# Recognition of a phage repressor domain by a helical minibinder

A lysine projects from a helix of the target, a bacteriophage CI repressor N-terminal domain-containing protein. It offers a binder both a positive tip and a long hydrocarbon stem, with an oppositely charged aspartate just a turn away. The starting design is a 63-residue minibinder that meets this site with two helices. All structures and binding effects described here come from computation, not from experiment.

Target sequence: MIQFDSAKNIIDRMVSAYRLKTMKALCEYFGVGISVLSNRVVRNTIPAEYIIQCALDTGANLLWLCTGEGKSNIDGVKTEKKTIEITSETLEKLERIAALKNSSAITDDEYQLLKASILKNT

Starting binder: SELEELEAGMDKAKEDEDKVIDEMKKASPEKGEEYKKLEDRYEKLSEKRFDLKSEFYDKKKAQ

Co-folded model of the target and the binder:
Amino acid sequence: MIQFDSAKNIIDRMVSAYRLKTMKALCEYFGVGISVLSNRVVRNTIPAEYIIQCALDTGANLLWLCTGEGKSNIDGVKTEKKTIEITSETLEKLERIAALKNSSAITDDEYQLLKASILKNT
Amino acid sequence: SELEELEAGMDKAKEDEDKVIDEMKKASPEKGEEYKKLEDRYEKLSEKRFDLKSEFYDKKKAQ
Repeated sequence: MIQFDSAKNIIDRMVSAYRLKTMKALCEYFGVGISVLSNRVVRNTIPAEYIIQCALDTGANLLWLCTGEGKSNIDGVKTEKKTIEITSETLEKLERIAALKNSSAITDDEYQLLKASILKNT
Repeated sequence: SELEELEAGMDKAKEDEDKVIDEMKKASPEKGEEYKKLEDRYEKLSEKRFDLKSEFYDKKKAQ
């Protein structure tokens, strides 16, 4: 069983992996209120869902995110830029599937599959 | 040295972040006005530490 670092340190590394400046910016990226992550820091509760998403989005090493040990894999500017660089075409596609989800034309599962496909091809 | 001063500034900011976290533990979570003020202070300290870290590596690279 790995020994997790503090939630504060883990969140600091996620902020770095996304090339953001603050926890607020990270919350905005995730689409959640700042209290979602600030409560994790205060309670020292591991934000496992966000760690997994960060590793998938940025290519950051999962062990490094969780413990601070090993290679971070965030020196690869290309991986960060690809995750951050969304073309206007990609943005339009994401907006269209979000509209379909909001109108109940597709399920959440279908939305997640379409979202992953769109981001994979960008 | 200038690098040592930047490291001390980063250490101080991290200490201040930890103090704000301790105060947040005592305040009403998430919906209290005092808790929100503490979140804002935490964010300012985090931004300061990020800026100091960026400056540290820029100057270290120049050496």

The binder's first helix lies against target Lys8, Asn9, Val41 and Val42. Its second runs past target Ser38 and Asp12 and along the loop from Arg19 to Thr22. Each step mutates the best binder so far, called the reference, and is judged against it.

## Step 1. Y35M and E43Y

With Y35M and E43Y, both in the second helix, the design is predicted to bind far worse. In the reference, Tyr35 hydrogen-bonds to target Ser38 and Asn39, and Glu43 to target Thr22 and the Lys24 backbone. The variant has no reliable placement on the target. Lost hydrogen bonds or added bulk at 43 may be responsible, but the mutations cannot be separated, and neither is kept.

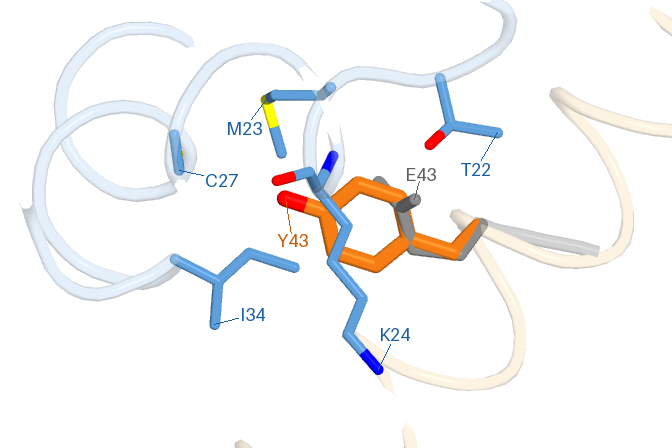
E43Y, with the variant laid onto the earlier pose, showing the old side chain in gray, the new in orange, and target Thr22, Met23, Lys24 and Ile34 in blue. In every panel, a dashed line is a polar contact in that particular model; a bond that most other predictions lack is treated as absent in the text.

## Step 2. K25E

K25E, in the first helix, reduces predicted binding. Binder Lys25 rests against target Val42, whereas the glutamate variant cannot be positioned with confidence. A shorter, acidic side chain may cover the valine less well. Lys25 stays.

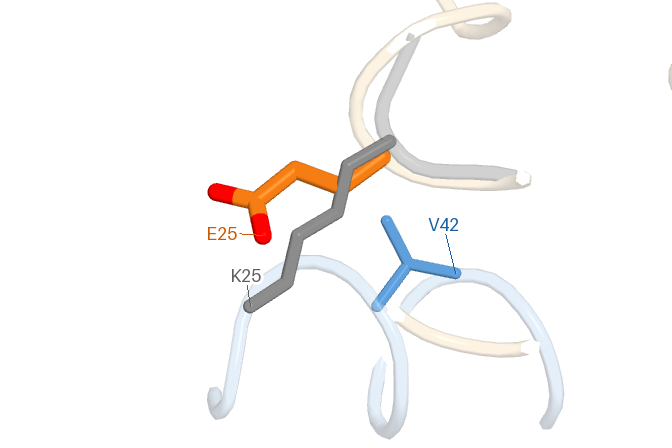
K25E beside target Val42.

## Step 3. R49S

R49S, in the second helix, greatly reduces predicted binding. Binder Arg49 forms a salt bridge with target Asp12 while lying near the like charge of Lys8. Serine leaves the binding mode uncertain, suggesting that the bridge is worth more than the repulsion costs. The arginine is retained.

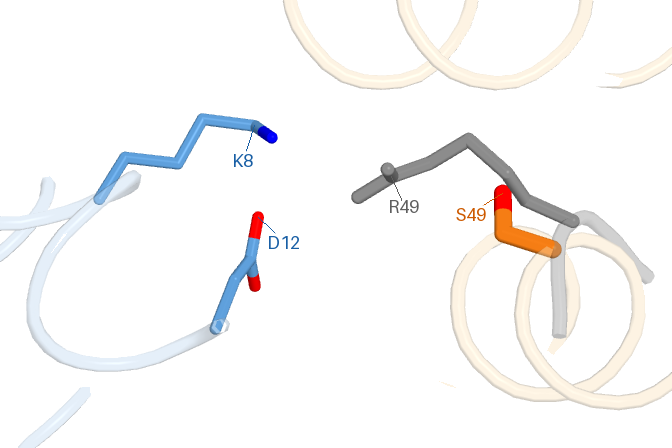
R49S with target Lys8 and Asp12.

## Step 4. E17R

The first-helix mutant E17R is predicted to bind much worse. Binder Glu17 mirrors Arg49, pairing with target Lys8 while sitting close to Asp12. Reversing its charge yields no dependable model of the complex, plausibly because attraction to the lysine becomes repulsion. The starting design remains the reference.

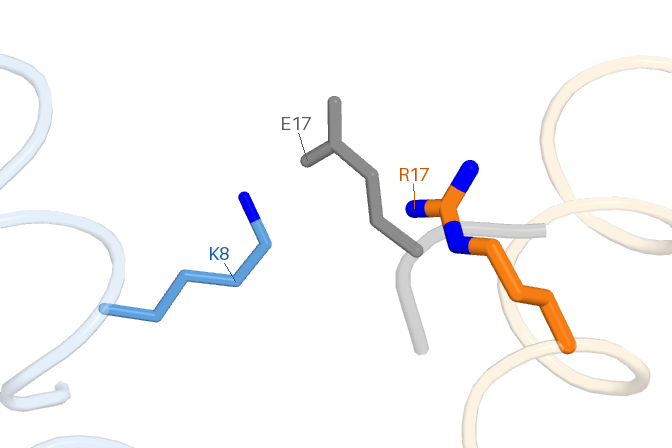
E17R near target Lys8, with the variant laid onto the earlier pose.

## Step 5. Y35W

Y35W improves predicted binding. Tryptophan gives up the tyrosine's hydrogen bonds to target Ser38 and Asn39 but still lies against Val42. Elsewhere, binder Ser46 gains a hydrogen bond to the target Lys21 backbone and Phe50 meets target Leu20, while Tyr42 stops packing against target Lys8. The contacts do not settle whether the larger ring or these distant adjustments account for the gain. This variant becomes the reference.

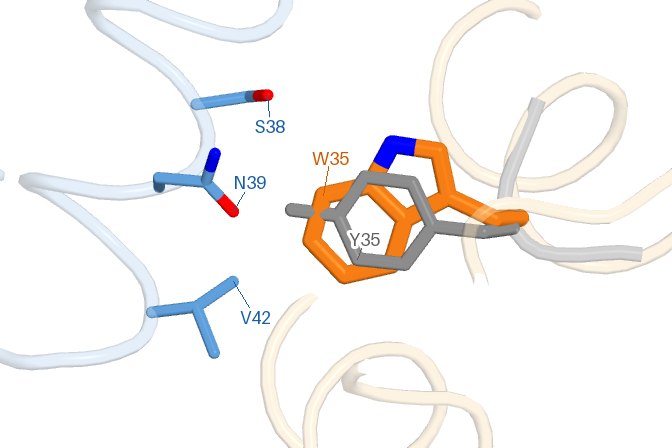
Y35W with target Ser38, Asn39 and Val42.

## Step 6. K14Y and S54Y

With K14Y in the first helix and S54Y in the second, predicted binding is greatly improved. Tyr14 hydrogen-bonds to target Asn9, as the lysine does, and also lies along target Lys8. Ser54 has no lasting partner, but Tyr54 reaches target Arg19 and hydrogen-bonds to the Leu20 backbone. Binder Phe50 trades contact with target Leu20 for Asp12.

Tyrosine plausibly suits both places because its ring can cover the stem of a basic residue while its hydroxyl finds a polar partner. The gain belongs to the pair, and both are carried forward.

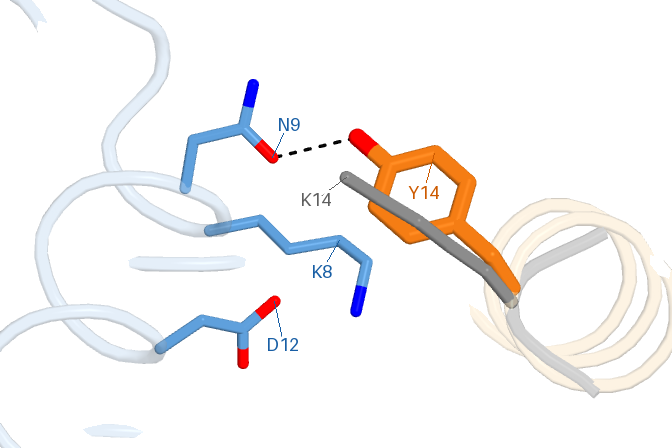
K14Y with target Lys8, Asn9 and Asp12.

## Step 7. E47S and R49V

The second-helix double mutant E47S and R49V is predicted to bind far worse. Binder Glu47 lies across target Lys21 and Thr22, and Arg49 pairs with target Asp12. With both shortened, no convincing arrangement emerges. Loss of the salt bridge could suffice, as step 3 suggests, so the cost of E47S is unknown. Both are discarded.

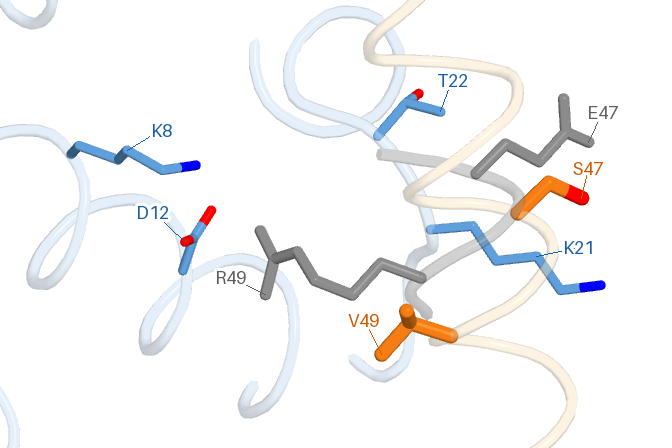
E47S and R49V, laid onto the earlier pose, with target Lys8, Asp12, Lys21 and Thr22.

## Step 8. K25Y and R49Y

K25Y and R49Y together sharply reduce predicted binding. Tyr25 preserves contact with target Val42, but Tyr49 only grazes target Asp12. The binder shifts, and its Tyr42 loses a hydrogen bond to target Lys8. The missing positive charge at 49 is again a likely cause, though Tyr25 may contribute. The reference stands.

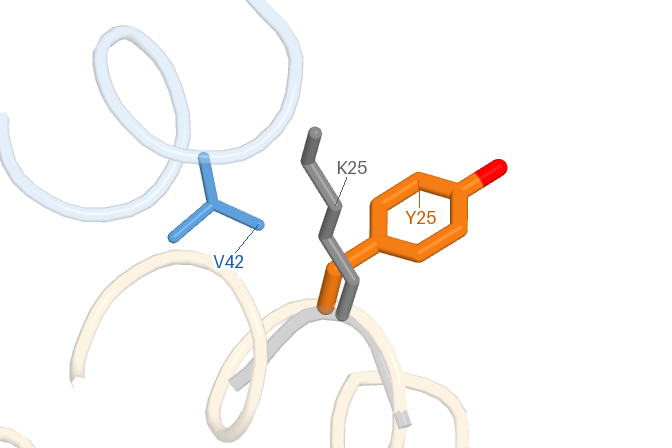
K25Y beside target Val42, with the old binder laid onto the new pose.

## Step 9. Y14F

After Y14F, predicted binding is greatly reduced. Phenylalanine still packs against target Lys8 and adds a backbone hydrogen bond to it, but the bond to Asn9 disappears. Binder Tyr42 and Glu43 also lose hydrogen bonds to target Lys8 and Thr22, respectively. The Tyr14 hydroxyl may therefore help align the wider interface, and it is retained.

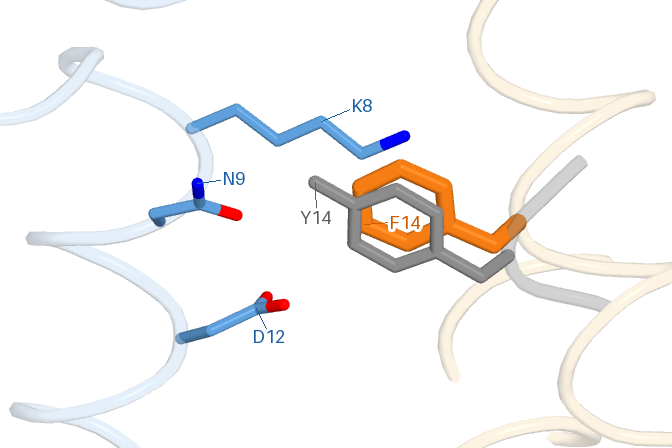
Y14F with target Lys8, Asn9 and Asp12.

## Step 10. E17D and Y54R

A binder carrying E17D and Y54R is predicted to bind much worse. Its position on the target is unresolved. Aspartate may be too short to reproduce Glu17's salt bridge with target Lys8, while arginine puts a positive charge where Tyr54 meets target Arg19. Either could hurt, and neither is adopted.

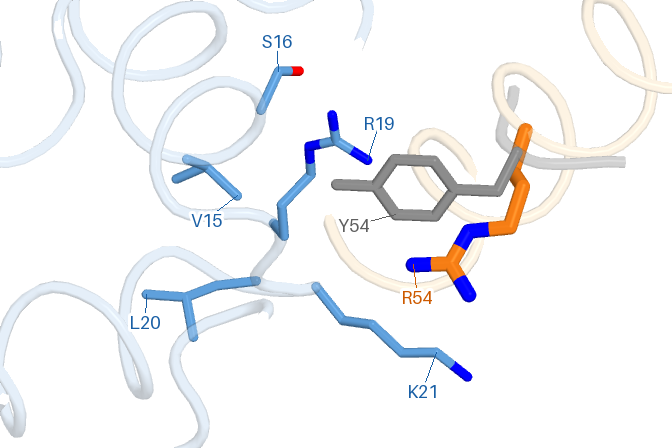
Y54R with target Val15, Ser16, Arg19, Leu20 and Lys21.

## Step 11. Y14D

Y14D reduces predicted binding. Aspartate makes a salt bridge with target Lys8 but sacrifices the ring's packing and the hydrogen bond to Asn9. Binder Ser46 and Glu47 also lose contacts with target Lys21. The new charge pair apparently compensates only in part, so Tyr14 stays.

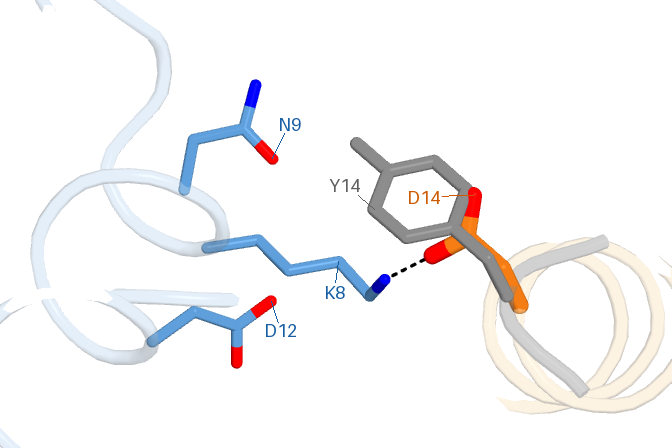
Y14D with target Lys8, Asn9 and Asp12.

## Step 12. E43G

The E43G variant is predicted to bind worse. Binder Glu43 hydrogen-bonds to target Thr22 and the Lys24 backbone while nestling among Met23, Lys24 and Ile34. Glycine maintains none of this, which probably explains the decline, and it may also loosen the helix. The mutation is dropped.

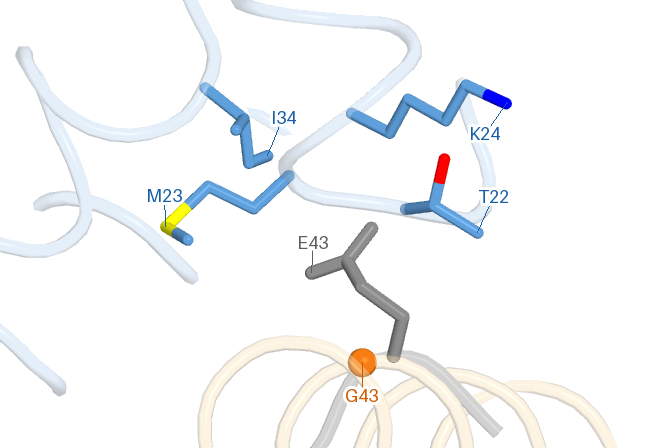
E43G with target Thr22, Met23, Lys24 and Ile34.

## Step 13. D18T

With D18T, in the first helix, the design is predicted to bind better. Asp18 hardly reaches target Lys8, whereas threonine packs against it, perhaps because its methyl group suits the lysine's stem. The gain comes although binder Glu47 loses contact with target Thr22 and Lys53 loses a hydrogen bond to target Ser16. Thr18 joins the reference.

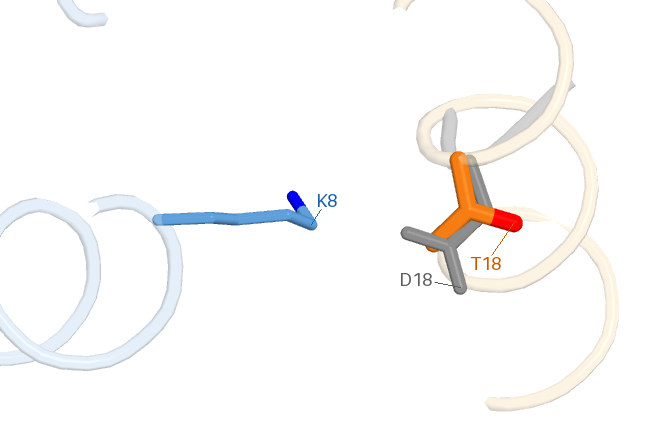
D18T beside target Lys8.

## Step 14. Y42E

Y42E, in the second helix, reduces predicted binding. Binder Tyr42 hydrogen-bonds to target Lys8 and leans on Met23, while glutamate merely brushes the methionine and makes no bridge to the lysine. Neighboring Glu43 also loses its hydrogen bonds to the target. The tyrosine's reach and ring seem more useful here than negative charge, and it remains.

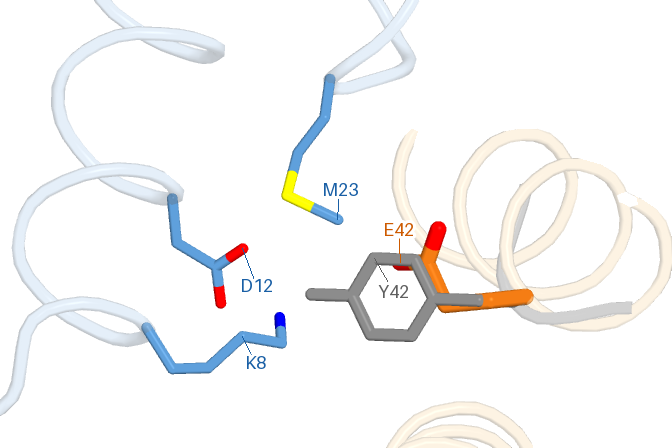
Y42E with target Lys8, Asp12 and Met23.

## Step 15. W35Y

The reversion W35Y leaves predicted binding essentially unchanged. Tyrosine recovers a hydrogen bond to target Ser38 and gives up packing against Val42, apparently an even exchange. The advantage seen in step 5 may thus depend on the rest of the interface. The reference keeps Trp35.

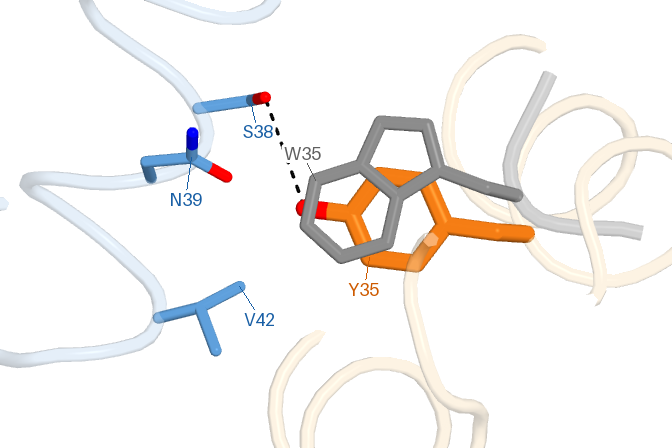
W35Y with target Ser38, Asn39 and Val42.

## Step 16. I21Y

I21Y, in the first helix, greatly reduces predicted binding. Tyrosine touches target Lys8 and Val41, as isoleucine does, and even adds a hydrogen bond to the Val41 backbone. However, binder Tyr14 loses its contacts with target Lys8 and Asn9, and Met24 leaves target Val42. The bulkier ring may lever its helix away from these partners. Ile21 is kept.

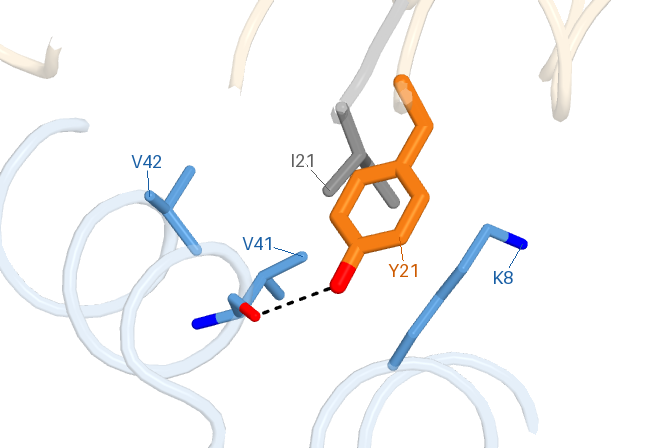
I21Y with target Lys8, Val41 and Val42.

## Step 17. Y54L

With Y54L, the design is predicted to bind worse. Leucine finds no stable partner, whereas tyrosine engages target Arg19 and the Leu20 backbone. Binder Glu43 and Ser46 also lose hydrogen bonds to the target backbone. Hydrophobicity alone appears insufficient beside this loop, and Tyr54 stays.

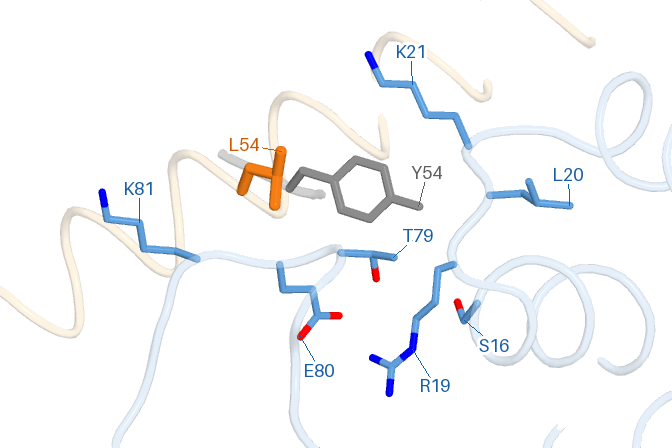
Y54L with target residues including Ser16, Arg19, Leu20 and Lys21.

## Step 18. F50L and Y54F

F50L and Y54F, a turn apart in the second helix, strongly reduce predicted binding. Binder Phe50 spans target Asp12, Val15, Ser16 and Lys21, a surface leucine may cover less fully. Phe54 lacks a hydroxyl to offer the target Leu20 backbone. The variant has no trustworthy docked structure, and the loss cannot be assigned to either mutation alone. Neither is kept.

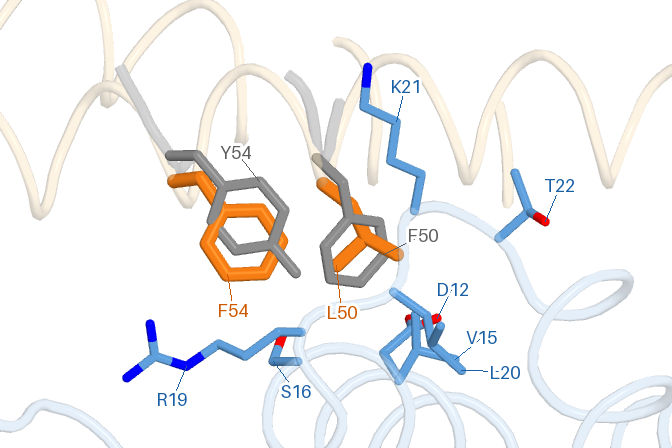
F50L and Y54F with target Asp12, Val15, Ser16 and the loop from Arg19 to Thr22.

## The resulting design

The best design is the reference from step 13, carrying K14Y, D18T, Y35W and S54Y. It is predicted to bind far better than the starting design, and its interface is modelled with confidence.

Final binder: SELEELEAGMDKAYEDETKVIDEMKKASPEKGEEWKKLEDRYEKLSEKRFDLKYEFYDKKKAQ

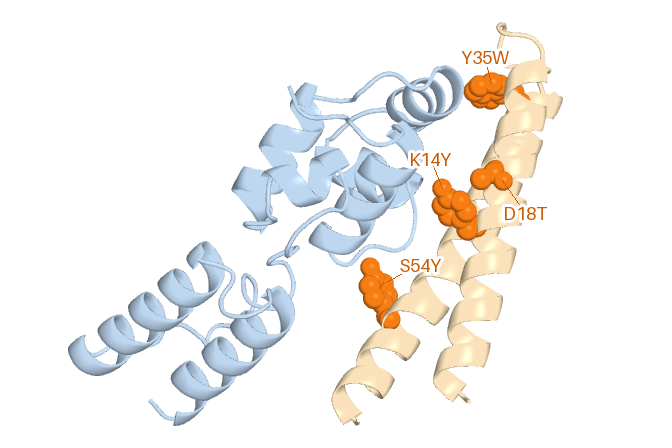
The final complex, with the target in pale blue, the binder in pale orange and the side chains that differ from the start as orange spheres.

## What this target asks of a binder

The predictions favor surrounding target Lys8 with packing from binder Tyr14, Thr18 and Ile21, a salt bridge from Glu17 and a hydrogen bond from Tyr42. Beside this cluster, they favor Arg49 opposite target Asp12 and a hydroxyl on the ring at 14 to reach target Asn9.

Along the target loop, the preferred binder residues are glutamate at 43 and tyrosine at 54, each combining packing with a hydrogen bond to the target backbone. Phe50 covers the adjoining surface, although its contribution is never isolated. Near target Val42, lysine is favored over glutamate at 25, and either tryptophan or tyrosine serves at 35 in the final setting.

The predictions argue against reversing the charge at 17, removing it at 49, placing a bulky ring at 21 or stripping the side chain from 43. They also disfavor exchanging the tyrosines for acids at 14 or 42, or for purely hydrophobic residues at 14 or 54.